Client: What chemical problem does this site on Family with sequence similarity 92 member A1, from Percomorphaceae, pose for a binder?

Consultant: Its helices present greasy and aromatic side chains among acidic and basic ones. A binder has to cover the nonpolar surface while accommodating the charges beside it. All structures and outcomes here are computed predictions, with no binding measurements behind them.

Client: The target sequence is: MEQTVKHAEKYLGEICSLLASYTRKTAKLRDKADLLVAQLFDFSRTEDPEVQIGLRNLAEDLAMVQDYRQAQVERLETRVVSPLKAYGDVVKSKRADLKKFNTDLNRELKELQKVEKIRLRNPADRQSIAEVNAQKASNNAQRSIRQLEETITDFQRQKLEDIKRIFTDFITVEMLFHAKALEVYTRTYDNLETMNTQKDLEVQPMPMIQLITPETKIYQNR

The starting design, a 64-residue minibinder, is: MPERYRLAEDGELEPDMEEFLDAMDTLDPEAVRRVIVKSLKNIPPHLRREFFGEEFDRRLRALP

Predicted complex (target, then binder):
């Protein structure tokens, strides 16, 4: 009973810590990608036209993906990490409630045991104070057991619903980001595939470097 | 509205970014579906066919 709540608290705490770290690492990835974007723009300024355009387009697309990643990071915090932290407090409160309830139930069970001992010493009197007290103690214990069972059932129901909602939100945020990233990167892929590096080579004079040796290469195909 | 998001020439968010942020804010299943379907439709058609196949591309184009 108490072990069930303690088990859930442990795993949810560890999962929350991992998701918080996941979110921070996602933000650091965004920051690192922003540095890469800056370097790609700087590099493109020194290149010939086809490579310059290709590198600029890559940098622009990568920057656009980081805008979508910023939205991802923000919603991972507000829809996943923060709700898990708040839920951890609910679990702690429930564990304290169950501990107090268990202490009270143990006190009632000891009273029932005490009253039953007194009743057994007076078996001939069905209407005795001992018999009435034994029935009252039994009724109190039964009520307390029912309340405990309801409390555990309600906790388990709420736990399953909250877990479903939080992880559904996590996956939904992930799907939204990755769909947009895929869209942008397939456009980027297409742009890179069509970059004509041969045009950049044609901007320069026919270089001797294309020749294996100057005397053989120059005359071989001309 | 986060300060980093790129703005159009008129100072407003791009329409695609606005729709994306709305889906992110609401997590409404229909809004999420629209963003994902629109993103897949925006993949260049020849890459949709090459990477995912002709049947996938046909089914995707038929979606609202």
């Amino acid at each position: 009973m108490e072990q069930t709540v303690k088990h859930a608290e442990k795993y949810l705490g560890e999962i929350c810590s991992l998701l918080a770290s996941y979110t921070r690492k996602t933000a650091k990835l965004r920051d690192k990608a922003d540095l890469l974007v800056a370097q790609l723009f700087d590099f493109s300024r020194t290149e010939d036209p086809e490579v310059q355009i290709g590198l600029r387009n890559l940098a622009e697309d990568l920057a656009m993906v980081q805008d979508y990643r910023q939205a991802q990071v923000e919603r991972l915090e507000t829809r996943v990490v923060s709700p898990l932290k708040a839920y951890g407090d609910v679990v702690k409160s429930k564990r304290a409630d169950l501990k107090k309830f268990n202490t009270d139930l143990n006190r009632e069970l000891k009273e029932l045991q005490k009253v039953e001992k007194i009743r057994l010493r007076n078996p001939a009197d069905r209407q005795s104070i001992a018999e009435v007290n034994a029935q009252k103690a039994s009724n109190n214990a039964q009520r307390s057991i029912r309340q405990l069972e309801e409390t555990i059932t309600d906790f388990q129901r709420q736990k399953l619903e909250d877990i479903k909602r939080i992880f559904t939100d996590f996956i939904t945020v992930e799907m939204l980001f990755h769909a947009k990233a895929l869209e942008v990167y397939t456009r980027t892929y297409d742009n890179l595939e069509t970059m004509n590096t041969q045009k950049d080579l044609e901007v320069q004079p026919m270089p001797m470097i294309q020749l294996i040796t100057p005397e053989t290469k120059i005359y071989q195909n001309r | 509205m986060p300060e980093r998001y790129r703005l159009a020439e008129d100072g407003e968010l791009e329409p695609d970014m606005e729709e994306f942020l709305d889906a992110m804010d609401t997590l409404d299943p229909e809004a999420v579906r629209r963003v994902i379907v629109k993103s897949l439709k925006n993949i260049p058609p020849h890459l949709r066919r090459e990477f995912f196949g002709e049947e996938f591309d046909r089914r995707l184009r038929a979606l609202p």

The first candidate makes the binder replacements Phe20→Lys and Val32→Met. How does it fare?

Consultant: It is far less likely to bind, by the model. In the baseline, Phe20 on helix 1 lies against the target's Tyr68, Ala71, Leu176, Phe177 and Lys180, while Val32 on helix 2 meets Thr172 and Leu176. The candidate has no reliable placement. Burying a charge in that largely nonpolar patch is probably costly, but Met32 may contribute.

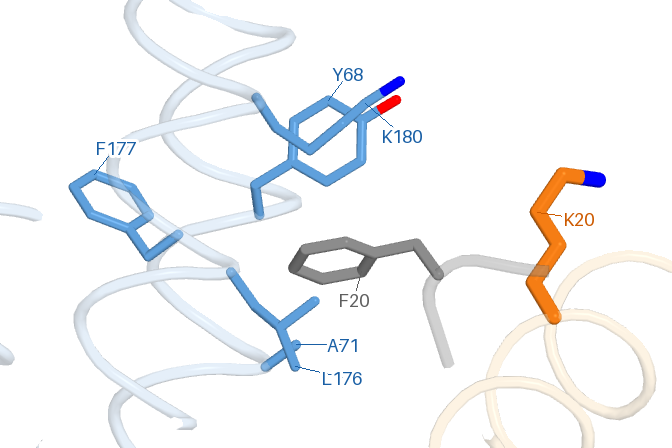
Phe20→Lys, overlaid on the earlier pose near Tyr68, Leu176 and Phe177, with the old side chain gray, the new one orange and target residues blue. Only one of the repeated predictions is pictured each time, with dashes for its possible hydrogen bonds; the text goes by what most predictions agree on, which may be fewer bonds.

Client: What about Asp16→Glu?

Consultant: Predicted binding is essentially unchanged. This helix 1 acid sits near the target's like-charged Glu183. The longer glutamate reaches Lys180 for a salt bridge but stays close to Glu183, so attraction and repulsion may offset each other.

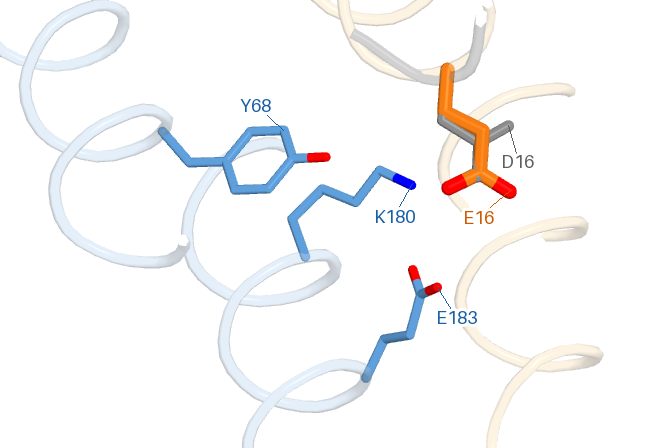
Asp16→Glu with the target's Tyr68, Lys180 and Glu183.

Client: And Phe20→Leu with Asp25→Trp?

Consultant: The predicted effect is strongly negative. The ring at position 20 is gone, as are the aspartate's salt bridge to the target's Arg75 and its backbone hydrogen bond to Arg79, and the model cannot dock the binder with confidence. Leucine may underfill the patch, or tryptophan may suit the arginines poorly; the two cannot be separated.

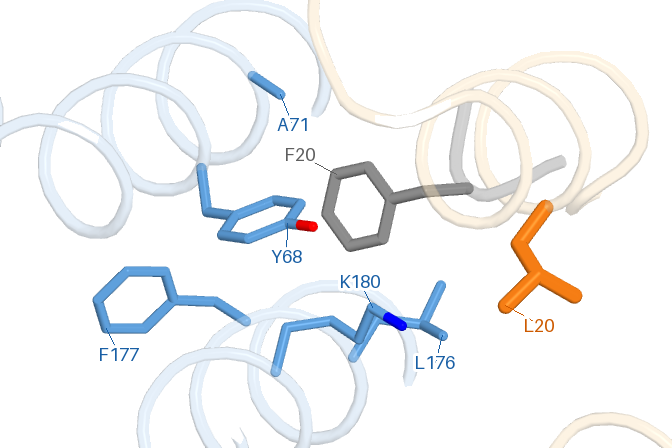
Phe20→Leu with the target's Tyr68, Ala71, Leu176, Phe177 and Lys180.

Client: What do Pro2→Lys and Ile43→Leu do?

Consultant: The candidate is level with the baseline by the score. Pro2 only grazes the target's Glu74, and lysine finds no lasting partner. In the loop after helix 2, Leu43 covers Leu182 and Thr186 just as isoleucine does, suggesting that either shape serves.

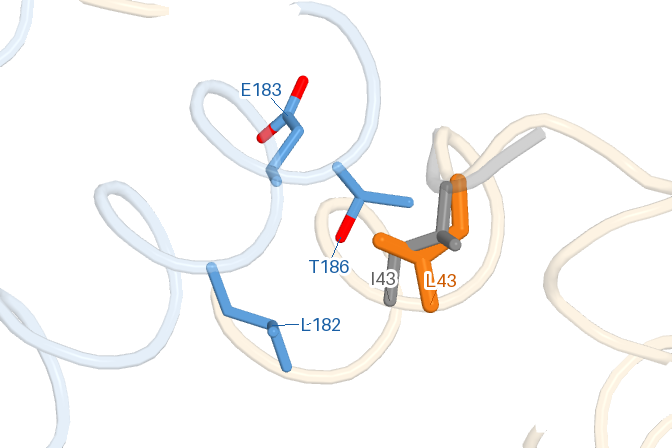
Ile43→Leu with the target's Leu182, Glu183 and Thr186.

Client: How about Arg4→Ile and Met24→Tyr?

Consultant: Together they are predicted to weaken binding. Arg4, in the opening loop, forms salt bridges with the target's Asp34 and Asp67, whereas isoleucine merely brushes Asp67. Tyr24 retains methionine's contacts with Gln72, Arg75, Val173 and Leu176 and adds backbone hydrogen bonds to Val173 and Phe177. However, the binder's Phe20 loses Ala71 and its Leu27 loses Val173. Lost charge pairing or crowding by the ring could be responsible.

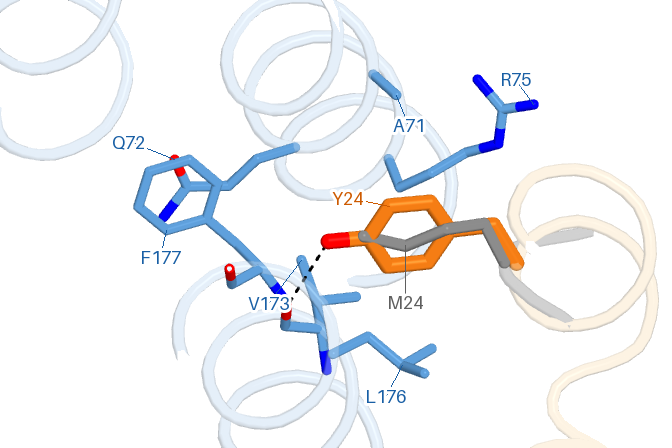
Met24→Tyr among the target's Gln72, Arg75, Val173, Leu176 and Phe177.

Client: Then Leu47→Tyr?

Consultant: Predicted binding is weaker. Leu47 on helix 3 rests on the target's Thr186 and Tyr189; tyrosine keeps both and also touches Asp190. The contacts do not explain the decline, though a larger, more polar ring may fit less comfortably.

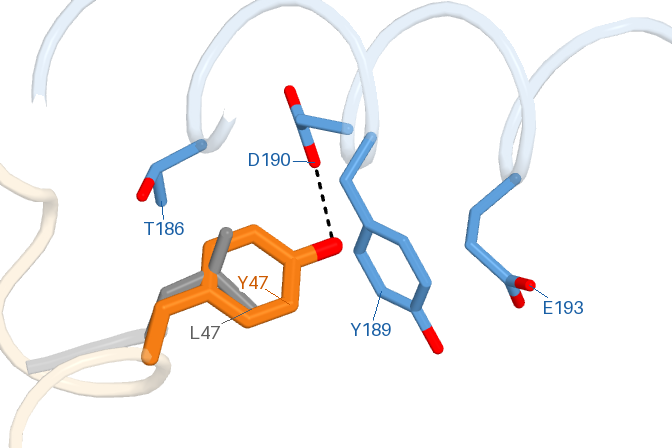
Leu47→Tyr with the target's Thr186, Tyr189, Asp190 and Glu193.

Client: What happens with His46→Gln?

Consultant: It is about as likely to bind, by the model. His46 on helix 3 hydrogen-bonds to the target's Asp190, and glutamine makes no persistent contact. That bond appears dispensable, perhaps because water can satisfy the aspartate equally well.

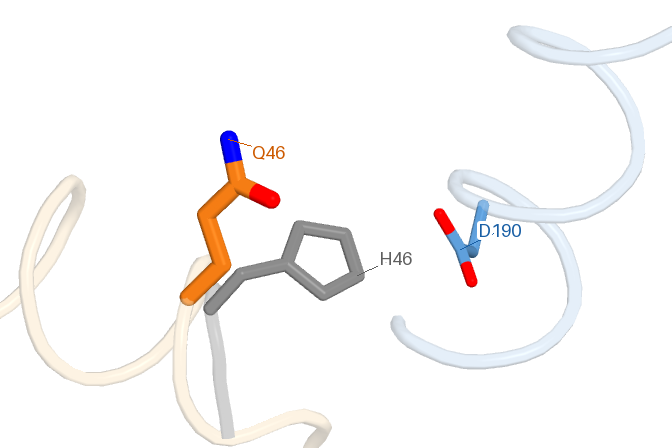
His46→Gln with the target's Asp190.

Client: And Leu27→Met with Glu50→Lys?

Consultant: The predicted effect is positive, and this candidate becomes the baseline. In the loop after helix 1, Met27 keeps leucine's contacts with the target's Arg79 and Asp169 and trades Val173 for Thr172. Glu50 on helix 3 has no regular partner, while Lys50 skims Tyr189. The binder's Asp16 also gains a salt bridge to Lys180. A positive charge at position 50 may suit the nearby acidic surface, though this pair does not isolate it.

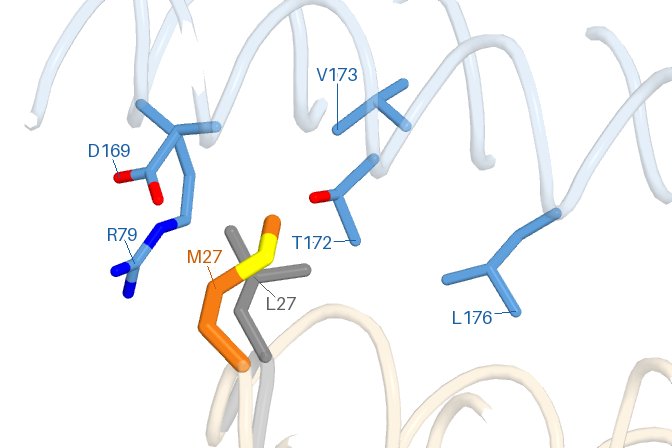
Leu27→Met with the target's Arg79, Asp169, Thr172 and Val173.

Client: What does Met27→Leu do, with Lys50 still present?

Consultant: Predicted binding hardly moves, so the baseline keeps Met27. Leucine returns from the target's Thr172 to Val173, and the binder's Asp16 loses its bridge to Lys180. Since either residue works at position 27, Lys50 is the likelier source of the preceding gain.

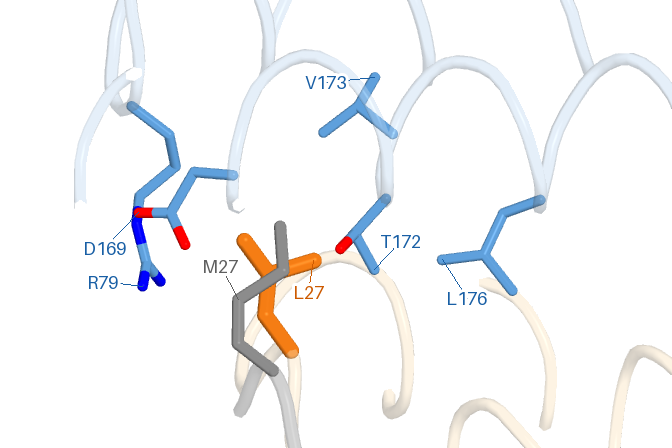
Met27→Leu with the target's Arg79, Asp169, Thr172 and Val173.

Client: How do Asp16→Glu and Ser39→Val compare?

Consultant: That candidate is far inferior by the score. Ser39 on helix 2 sits against the target's Ala179 and hydrogen-bonds to Glu183. Valine cannot make that bond and additionally presses on Lys180, while the binder's Ile36 loses Met175 and Ala179. Glu16 lacks the bridge to Lys180 here and remains near Glu183. As Glu16 alone is neutral on the earlier baseline, I suspect the bulkier valine pushes helix 2 away.

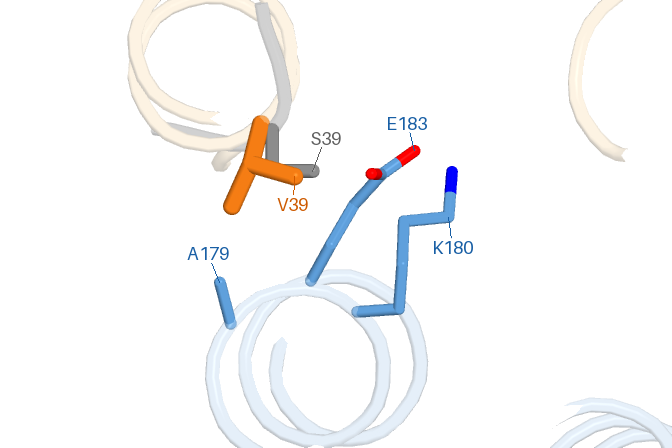
Ser39→Val with the target's Ala179, Lys180 and Glu183.

Client: What about Val32→Ala and Ile43→Phe?

Consultant: They are predicted to weaken binding greatly. Val32 normally covers the target's Thr172 and Leu176, and Ile43 covers Leu182 and Thr186, but no dependable arrangement emerges for this candidate. Alanine could leave a gap, and phenylalanine could be too large where leucine fits. Either or both may matter.

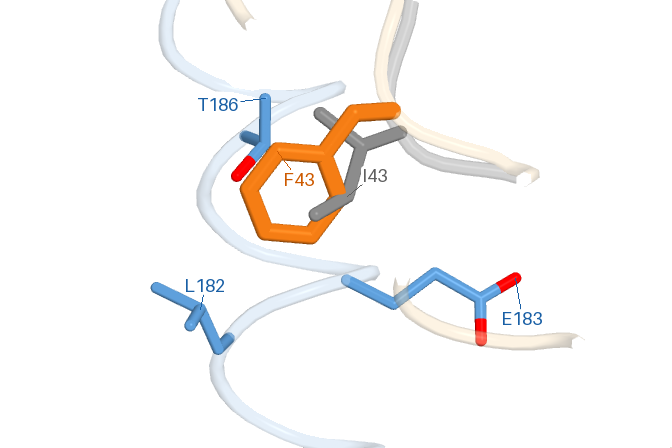
Ile43→Phe with the target's Leu182, Glu183 and Thr186.

Client: And Asp10→Phe with Met24→Ser?

Consultant: This candidate is less likely to bind, by the model. Loop position 10 stays clear of the target with either residue. Met24 spans the target's Ala71, Arg75, Val173 and Leu176, whereas serine reaches only Arg75, albeit with a hydrogen bond. Lost nonpolar coverage is the plausible cause, although an effect of Phe10 cannot be excluded.

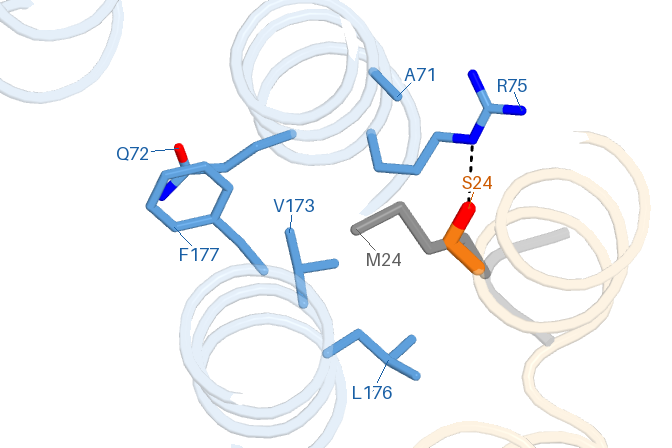
Met24→Ser with the target's Ala71, Arg75, Val173 and Leu176.

Client: What is the effect of Met17→Pro?

Consultant: Predicted binding is much weaker. Met17 lies across the target's Asp67 and Tyr68, while proline scarcely reaches Tyr68. The binder also loses the hydrogen bond from Tyr5 to Glu74 and the bridge from Asp16 to Lys180, though Lys50 gains a hydrogen bond to Tyr189. Proline has no backbone amide hydrogen, so it may distort helix 1 as well as removing packing.

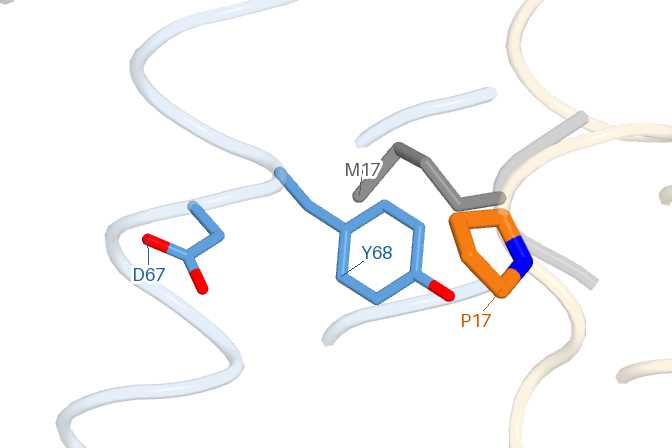
Met17→Pro with the target's Asp67 and Tyr68.

Client: How about Glu18→Gln and Asp22→Glu?

Consultant: The pair is superior by the score and is carried into the baseline. Neither helix 1 position holds a contact with the target before or after, although the binder's Tyr5 gains a hydrogen bond to the backbone of Ala71. Glutamate generally favors helices more than aspartate, and glutamine removes a charge from an acidic stretch, so a steadier helix is one possible explanation.

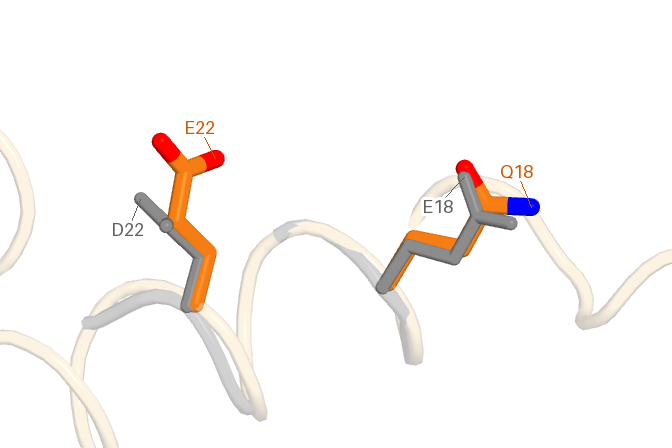
Glu18→Gln and Asp22→Glu, with no target residue near enough to draw.

Client: And Arg59→Glu?

Consultant: It is predicted to strengthen binding, and the baseline takes it on. Position 59 on helix 4 has no stable target contact with either residue. Elsewhere, the binder's Arg4 loses its contact with Gln66 and its salt bridge to Asp67. The contacts offer no explanation for this gain.

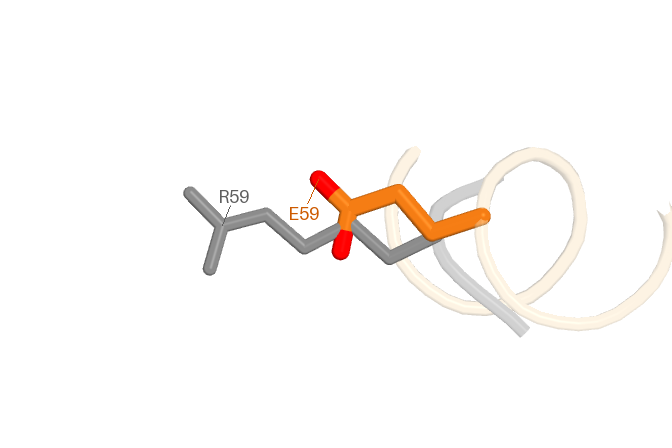
Arg59→Glu, with no target residue near enough to draw.

Client: Which design is best overall?

Consultant: The one carrying Glu18→Gln, Asp22→Glu, Leu27→Met, Glu50→Lys and Arg59→Glu. It is far more likely to bind than the starting design, by the model, and its predicted interface is confident, with Lys50 now forming a salt bridge to the target's Glu193.

Its sequence is: MPERYRLAEDGELEPDMQEFLEAMDTMDPEAVRRVIVKSLKNIPPHLRRKFFGEEFDRELRALP

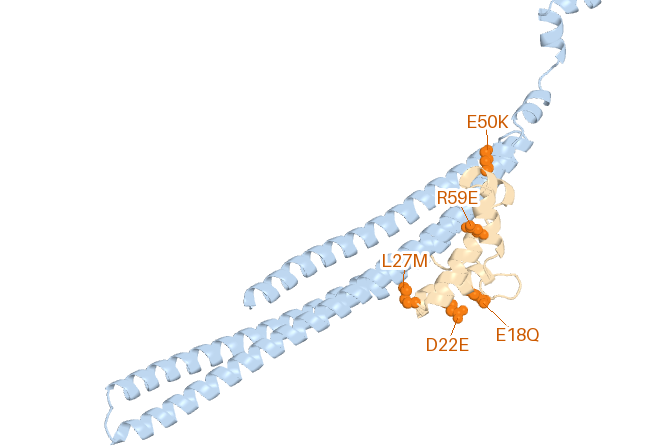
The final complex, with the target pale blue, the binder pale orange and side chains that differ from the start as orange spheres.

Client: So what does this target want from a binder?

Consultant: The predictions favor a well-fitted nonpolar core. The binder's Met17, Phe20 and Met24 cover the surface around the target's Tyr68, Ala71, Val173, Leu176 and Phe177, while Val32, Val35 and Ile36 continue along Thr172, Met175, Leu176 and Ala179. Medium aliphatic side chains suit positions 43 and 47, against Leu182, Thr186 and Tyr189, and either leucine or methionine serves at 27.

Around that core, they favor a small polar residue at 39 facing the target's Glu183 and lysine at 50 near Glu193. The best design also retains Asp25 against Arg75 and Arg6 against Asp67, whereas the His46 hydrogen bond appears optional. Positions away from the interface, such as 18, 22 and 59, deserve attention too.

The clearest things to avoid are proline at 17 and tyrosine at 47. With less certainty, because the replacements come in pairs, the predictions also discourage giving up the ring at 20, resizing 24 or 32, placing valine at 39 and putting an aromatic at 43.